# Shaping a Minibinder Against a DUF1488 Family Protein

Our starting design was a 92-residue minibinder that laid two helices against a DUF1488 family protein from Sphingomonas gei. Every structure and binding outcome here was computed, not measured.

Target sequence: MTADQLEIDTRSVFDNIDARQVEFEAEVDGDDYQFAVQYSVLEALTGEAPDGDAEIKFNQMIDAVKDASLAALSRDSDREIIVVSENDLDQ

Starting binder: NNSRGGRNGGSERRERRRRLKRRLRYLKKMYKYYEYRYNKAEAKYNALAKRRDNLSPKERVKLAKDARRMAMARRAMRKVRAKIARVKAKLQ

Backbone model:
């Protein structure tokens, strides 16, 4: 079974504290996309708001983050930056 | 601890300076992040631009997308550099 995988560029993972989101770039089906995972997503997944540890929470919940990111991409692939919100956790 | 001594005034000044230095380190990291994004988009742009006259419609969309990503990253770098300058001025 070929997995539809979101391949994260690990060098692109950045905790944007000012914008309250973790940003990253990833490849999906050969195309590159820029994502921003809101802190509220990480809080929903872990039960705690990020406080200097957003990248840790991002990595801890990486599978759920990838699933939500694919959902967000499906919802609106025309954005320059795909914003992943709590709505994307429900699929 | 709340006394009005030179020691408390100096402690507050040192704490503020430490916060500004942490902010500066963070902003320098942010600048490097956008620089990485710029360089990555530029490499992809250049690979397509070499054969600009022979691009498929999909490749032409990618070329335009890479150009926009370069512009966004460059603008972000300028904004971060301005923030760095402001923090450095407060540390002078």
């Amino acid at each position: 079974m070929t997995a539809d995988q979101l391949e994260i560029d690990t060098r692109s993972v950045f905790d944007n504290i000012d914008a309250r989101q973790v940003e990253f770039e990833a490849e999906v089906d050969g195309d590159d996309y820029q994502f921003a995972v809101q802190y509220s997503v990480l809080e929903a997944l872990t039960g705690e708001a990020p406080d200097g540890d957003a990248e840790i929470k991002f990595n801890q919940m990486i599978d759920a983050v990838k699933d939500a990111s694919l959902a967000a991409l499906s919802r609106d692939s025309d954005r320059e930056i795909i914003v992943v919100s709590e709505n994307d956790l429900d699929q | 601890n709340n006394s009005r001594g030179g020691r408390n005034g100096g402690s507050e000044r040192r704490e503020r300076r430490r916060r500004l230095k942490r902010r500066l380190r963070y902003l320098k990291k942010m600048y490097k992040y956008y620089e990485y994004r710029y360089n990555k988009a530029e490499a992809k742009y250049n690979a397509l631009a070499k054969r600009r006259d022979n691009l498929s419609p999909k490749e032409r969309v990618k070329l335009a997308k890479d150009a926009r990503r370069m512009a966004m990253a460059r603008r972000a770098m300028r904004k971060v550099r301005a923030k760095i300058a402001r923090v450095k001025a407060k540390l002078q």

The binder's first helix gathered Tyr26, Lys29, Met30 and Tyr33 around the target's Phe14, while its arginines and lysines met the surrounding acidic side chains. The second helix reached the target's Asp31, Asp32, Glu80 and Ile81. Each design was built from the running best, initially this starting binder, and compared with it.

## 1. M30A and Y36K

With M30A and Y36K, predicted binding went down. Binder Ala30 still touched target Phe14, but Lys36 made no lasting contact, whereas the tyrosine had hydrogen-bonded to target Asp9 and lain against Arg11 and Ser12. A flexible lysine may have been a poor substitute for that broad ring.

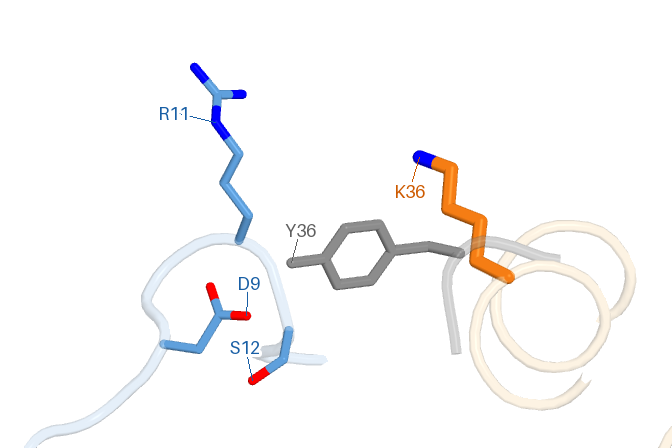
Y36K beside target Asp9, Arg11 and Ser12, with the old side chain gray, the new one orange and target residues blue. Here and below, any dashes link polar atoms that lie close in one sampled model; the text follows the consensus of the predictions, so the two can differ.

## 2. Y26A, Y33L and R69K

As for Y26A, Y33L and R69K, the binder was predicted to bind worse. Ala26 lost the tyrosine's packing on target Phe14 and Ile17, along with its hydrogen bonds to the target backbone. Leu33 could not hydrogen-bond to target Glu23, and Lys69 kept only a backbone bond to target Asp32. Any of these could have mattered.

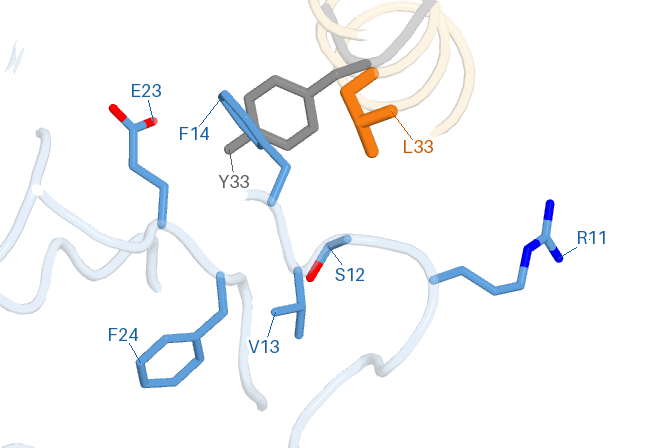
Y33L with target Ser12, Phe14 and Glu23.

## 3. Y34S and K83R

The Y34S and K83R variant performed on par with the running best in the predictions. Binder Tyr34 had only grazed the target, so serine gave up little, and Arg83 preserved the salt bridge to target Asp18. We kept the starting design.

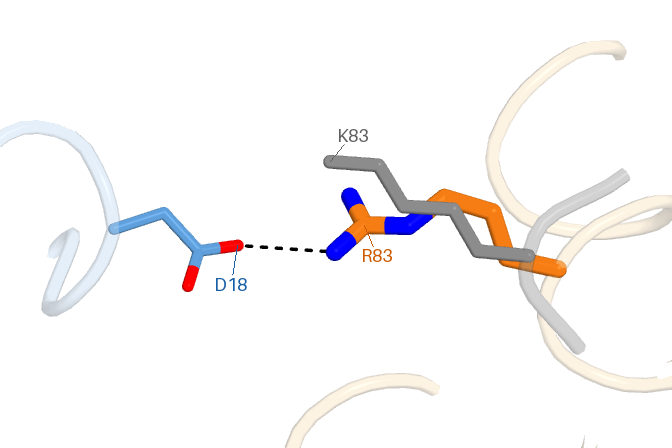
K83R beside target Asp18.

## 4. R37S and R69N

Introduced into the running best, R37S and R69N produced a large loss in predicted binding. Binder Arg37 had formed salt bridges with target Glu23 and Glu25; serine managed only a hydrogen bond to Glu25. Asn69 lost hold of target Asp32 and scarcely reached Gln34. Shortening both side chains probably loosened both helices.

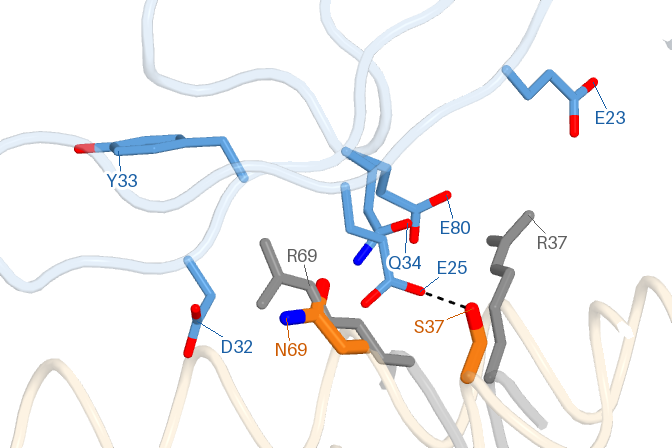
R37S and R69N with target Glu23, Glu25, Asp32 and Gln34.

## 5. R23F, M30W and Y33F

Predicted binding fell with R23F, M30W and Y33F. Binder Phe23 gave up the salt bridge to target Asp18, and Phe33 lacked the hydroxyl that had bonded to target Glu23. Trp30 spread across target Phe14 and Asp18, but the extra packing apparently did not compensate.

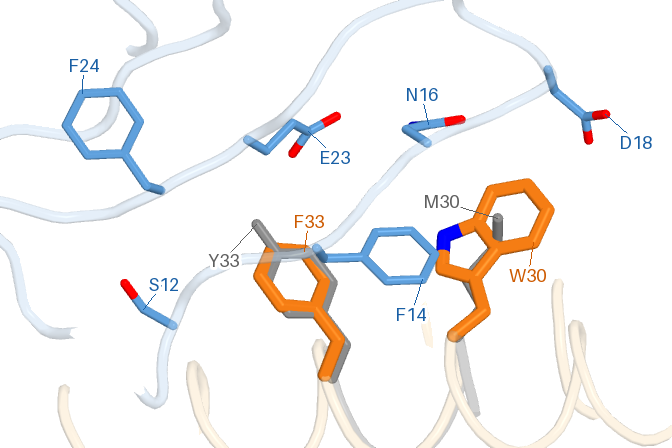
Y33F and M30W with target Phe14, Asp18 and Glu23.

## 6. R69W and M72R

With R69W and M72R, the binder ended up binding better in the model. Trp69 traded a backbone hydrogen bond for broader packing across target Asp32, Tyr33 and Gln34. Arg72 still touched target Ile81, as methionine had, and added a salt bridge to Glu80. Either could have driven the gain, and both were carried forward as the new running best.

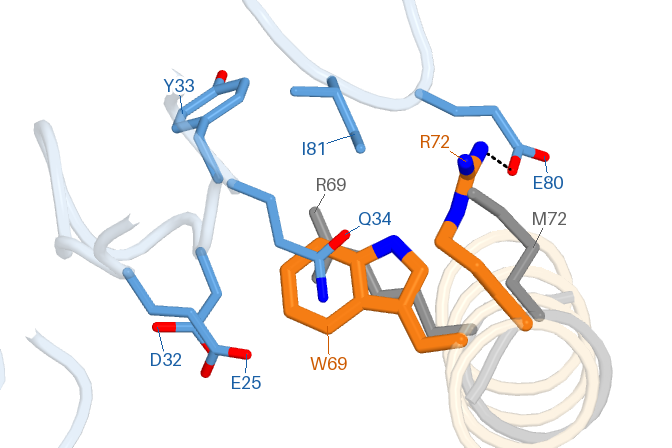
R69W and M72R with target Asp32, Tyr33, Gln34, Glu80 and Ile81.

## 7. R37N, K40R and W69H

The R37N, K40R and W69H variant was predicted to perform far worse than the running best. No reliable bound arrangement emerged, so the new contacts were unknown. Asparagine removed a charge facing target Glu23 and Glu25, histidine shrank the ring over target Asp32, and arginine reshaped the partner of target Asp9.

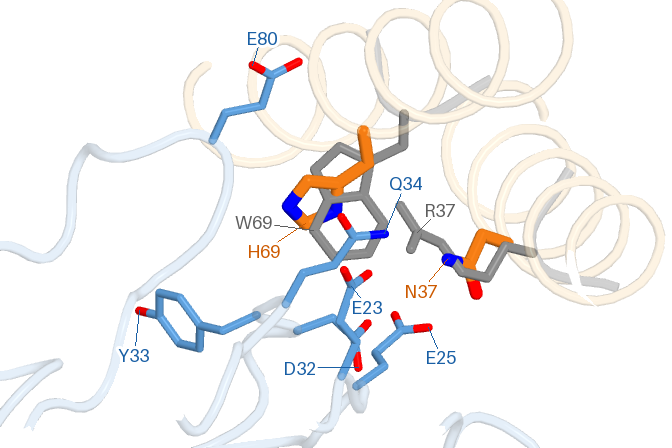
W69H and R37N with target Glu23, Glu25, Asp32 and Gln34.

## 8. Y33W, R37S and K62R

Together, Y33W, R37S and K62R produced a large predicted loss. Binder Trp33 kept target Phe14 but lost Ser12 and Glu23, while Ser37 offered hydrogen bonds in place of salt bridges. Arg62 gained a bridge to target Asp31, yet binder Arg68 and Arg72 lost theirs to Glu80.

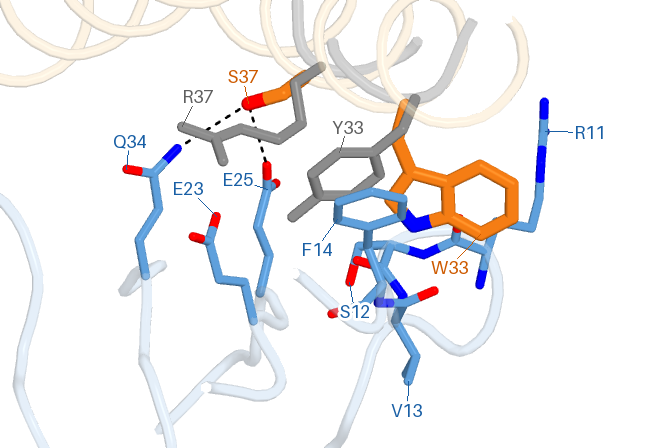
Y33W and R37S with target Ser12, Phe14, Glu23 and Glu25.

## 9. K29F, R37E and K44V

With K29F, R37E and K44V, predicted binding dropped sharply. The model could not place this binder with confidence. Glu37 would have faced like charges at target Glu23 and Glu25, and Val44 could not form lysine's salt bridge to target Asp32. The effect of Phe29, where lysine had touched target Phe14, remained unclear.

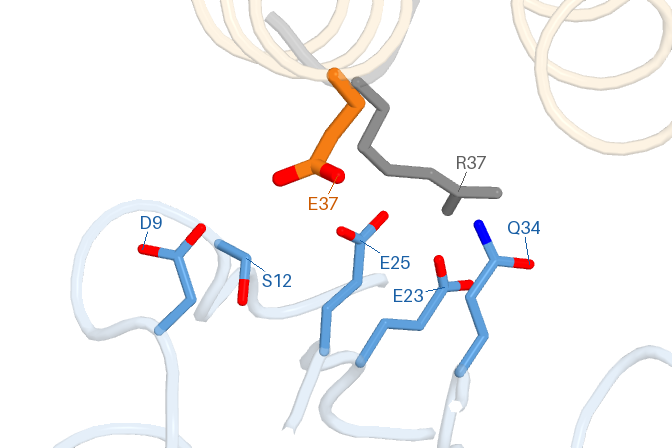
R37E, laid onto the earlier design's pose, with target Glu23 and Glu25.

## 10. Y33R, R37L and R72Q

As for Y33R, R37L and R72Q, the binder was expected to bind less well. Arg33 stayed against target Phe14 and took over the salt bridge to Glu23, while Leu37 rested on target Glu25. Gln72 left target Glu80 and Ile81 for a hydrogen bond to Gln34, one possible source of the loss.

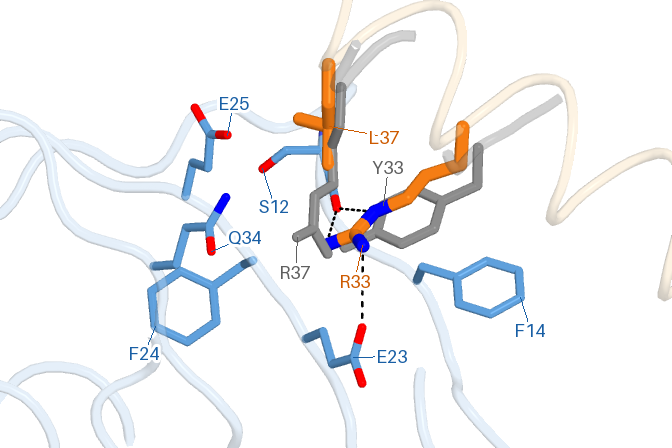
Y33R and R37L with target Phe14, Glu23 and Glu25.

## 11. Y26F and K44E

The Y26F and K44E variant fell far short of the running best in predicted binding. It had no dependable placement on the target. Phe26 lacked the hydroxyl suited to bonding with the backbone of target Asp15 and Ile17, and Glu44 reversed a charge facing target Asp32. Either could have been costly.

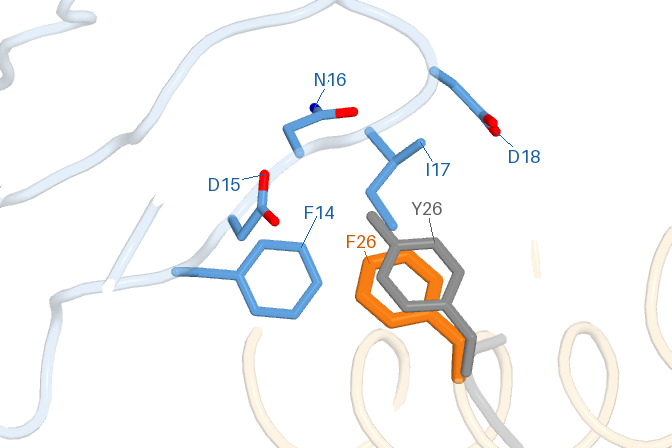
Y26F, laid onto the earlier design's pose, with target Phe14, Asp15 and Ile17.

## 12. Y26L, K40Y and K83E

Introducing Y26L, K40Y and K83E brought a large loss in computed binding. Again the binder's position was uncertain. Leu26 had neither tyrosine's ring nor its hydroxyl, Tyr40 removed the charge paired with target Asp9 and Glu25, and Glu83 would be expected to repel target Asp18.

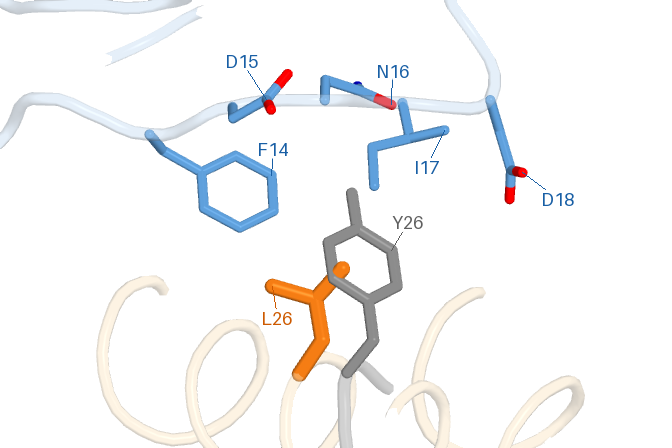
Y26L with target Phe14, Asp15 and Ile17.

## 13. Y33H, D66Y and R74A

With Y33H, D66Y and R74A, predicted binding went up. The compact His33 ring kept both the packing on target Phe14 and the hydrogen bond to Glu23. Tyr66 replaced an acid near an acidic surface and hydrogen-bonded to target Asp32, while binder Lys62 regained its bridge to Asp31. Position 74 made no lasting contact before or after. All three replacements entered the running best, their separate contributions unknown.

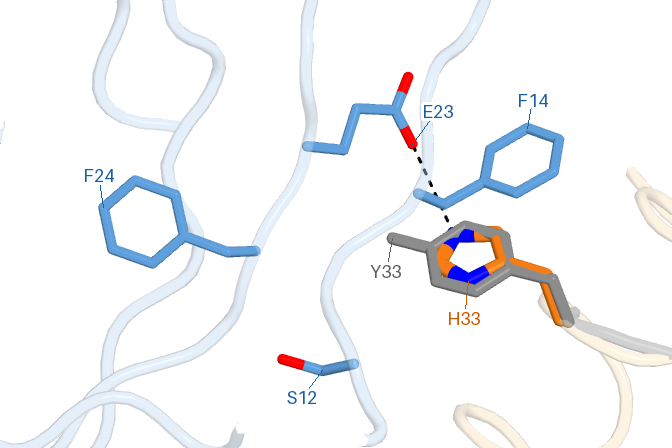
Y33H with target Ser12, Phe14 and Glu23.

## 14. Y34F and K58E

After Y34F and K58E, the binder was predicted to bind about as well as before. Phe34 lost a hydrogen bond to target Asn16, and Glu58 turned a salt bridge with target Asp31 into a meeting of like charges. These contacts seemed dispensable, but we kept the running best.

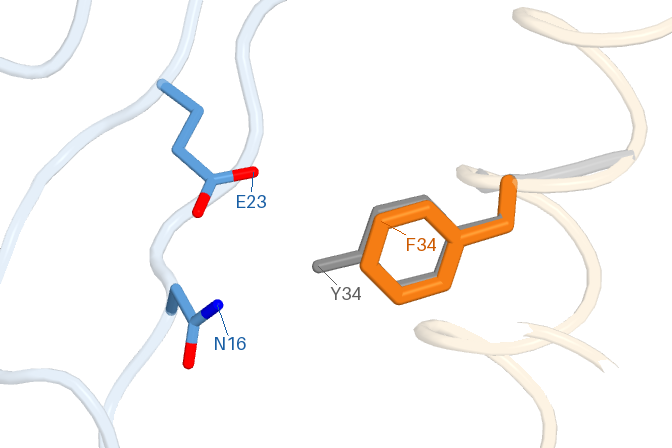
Y34F with target Asn16 and Glu23.

## 15. R23Q, Y34L and R37L

The R23Q, Y34L and R37L variant matched the running best in the predictions. Binder Gln23 and Leu34 lost contact with target Asp18 and Asn16, and Leu37 exchanged salt bridges for packing on target Glu25. So the charge at 37 was not essential here; perhaps leucine supplied bulk that serine could not. These replacements were not kept.

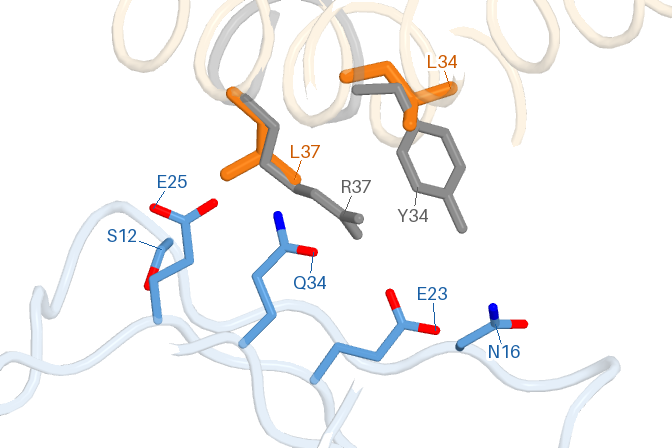
R37L and Y34L with target Asn16, Glu23 and Glu25.

## 16. K40H and Y66N

Introduced together, K40H and Y66N produced no net change in predicted binding. His40 kept a hydrogen bond to target Glu25 in place of lysine's salt bridges, and Asn66 lost target Asp32. New hydrogen bonds from binder Tyr34, Arg37 and Trp69 may have compensated. The running best stood.

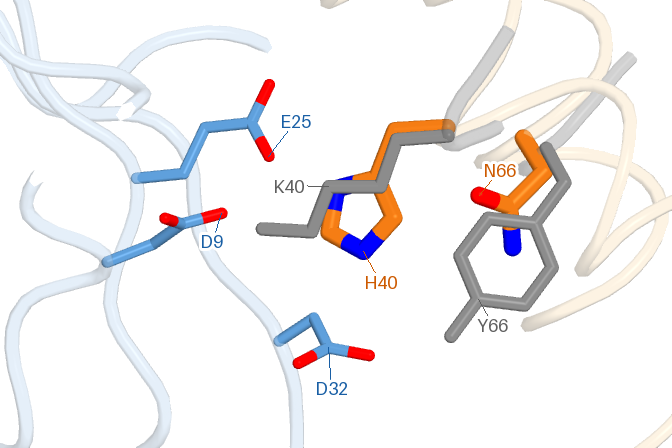
K40H and Y66N with target Asp9, Glu25 and Asp32.

## 17. R23E, M30R and W69N

With R23E, M30R and W69N, predicted binding declined. Binder Glu23 lost the salt bridge to target Asp18, though Arg30 formed its own while still touching Phe14. Asn69 only brushed target Gln34, surrendering tryptophan's broad packing, which plausibly contributed to the loss.

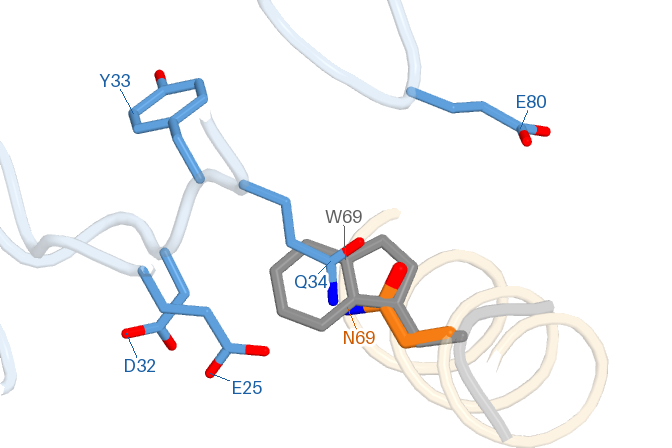
W69N with target Asp32, Tyr33, Gln34 and Glu80.

## What the target wants

The best design overall was design 13, which carried Y33H, D66Y, R69W, M72R and R74A. It was predicted to bind better than the start, with a confidently modelled interface.

Final binder: NNSRGGRNGGSERRERRRRLKRRLRYLKKMYKHYEYRYNKAEAKYNALAKRRDNLSPKERVKLAKYARWMARAARAMRKVRAKIARVKAKLQ

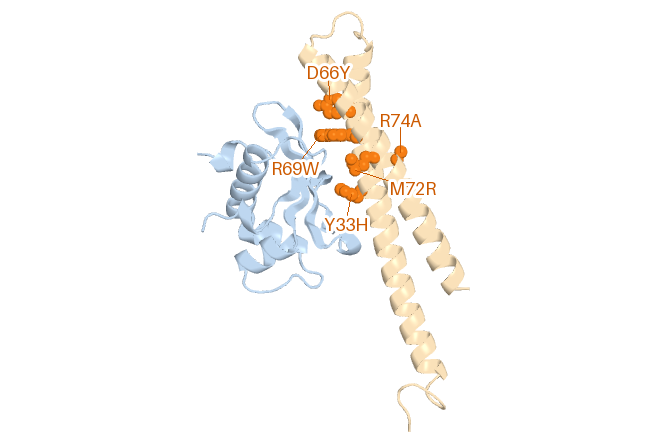
The final complex, with the target pale blue, the binder pale orange and side chains that differ from the start as orange spheres.

Because replacements always came in groups, the lessons are inferences. On the binder's first helix, the predictions favored Tyr26, with its ring on target Phe14 and Ile17 and its hydroxyl available to the backbone. They also favored Met30 against Phe14, a compact hydrogen-bonding ring at 33 spanning Phe14 and Glu23, and Tyr36 over the target's Asp9 region. On the second helix, they favored a broad aromatic at 69 over target residues 32 to 34, paired with arginine at 72 near Glu80 and Ile81.

Positive side chains at binder positions 37, 40, 44 and 83 suited the acidic surface, although leucine at 37 and histidine at 40 were tolerated in some combinations. Positions 34, 58 and 66 looked forgiving. The predictions argued against replacing Tyr26, shrinking 69, putting short polar residues at 37, or placing acids at 37, 44 or 83.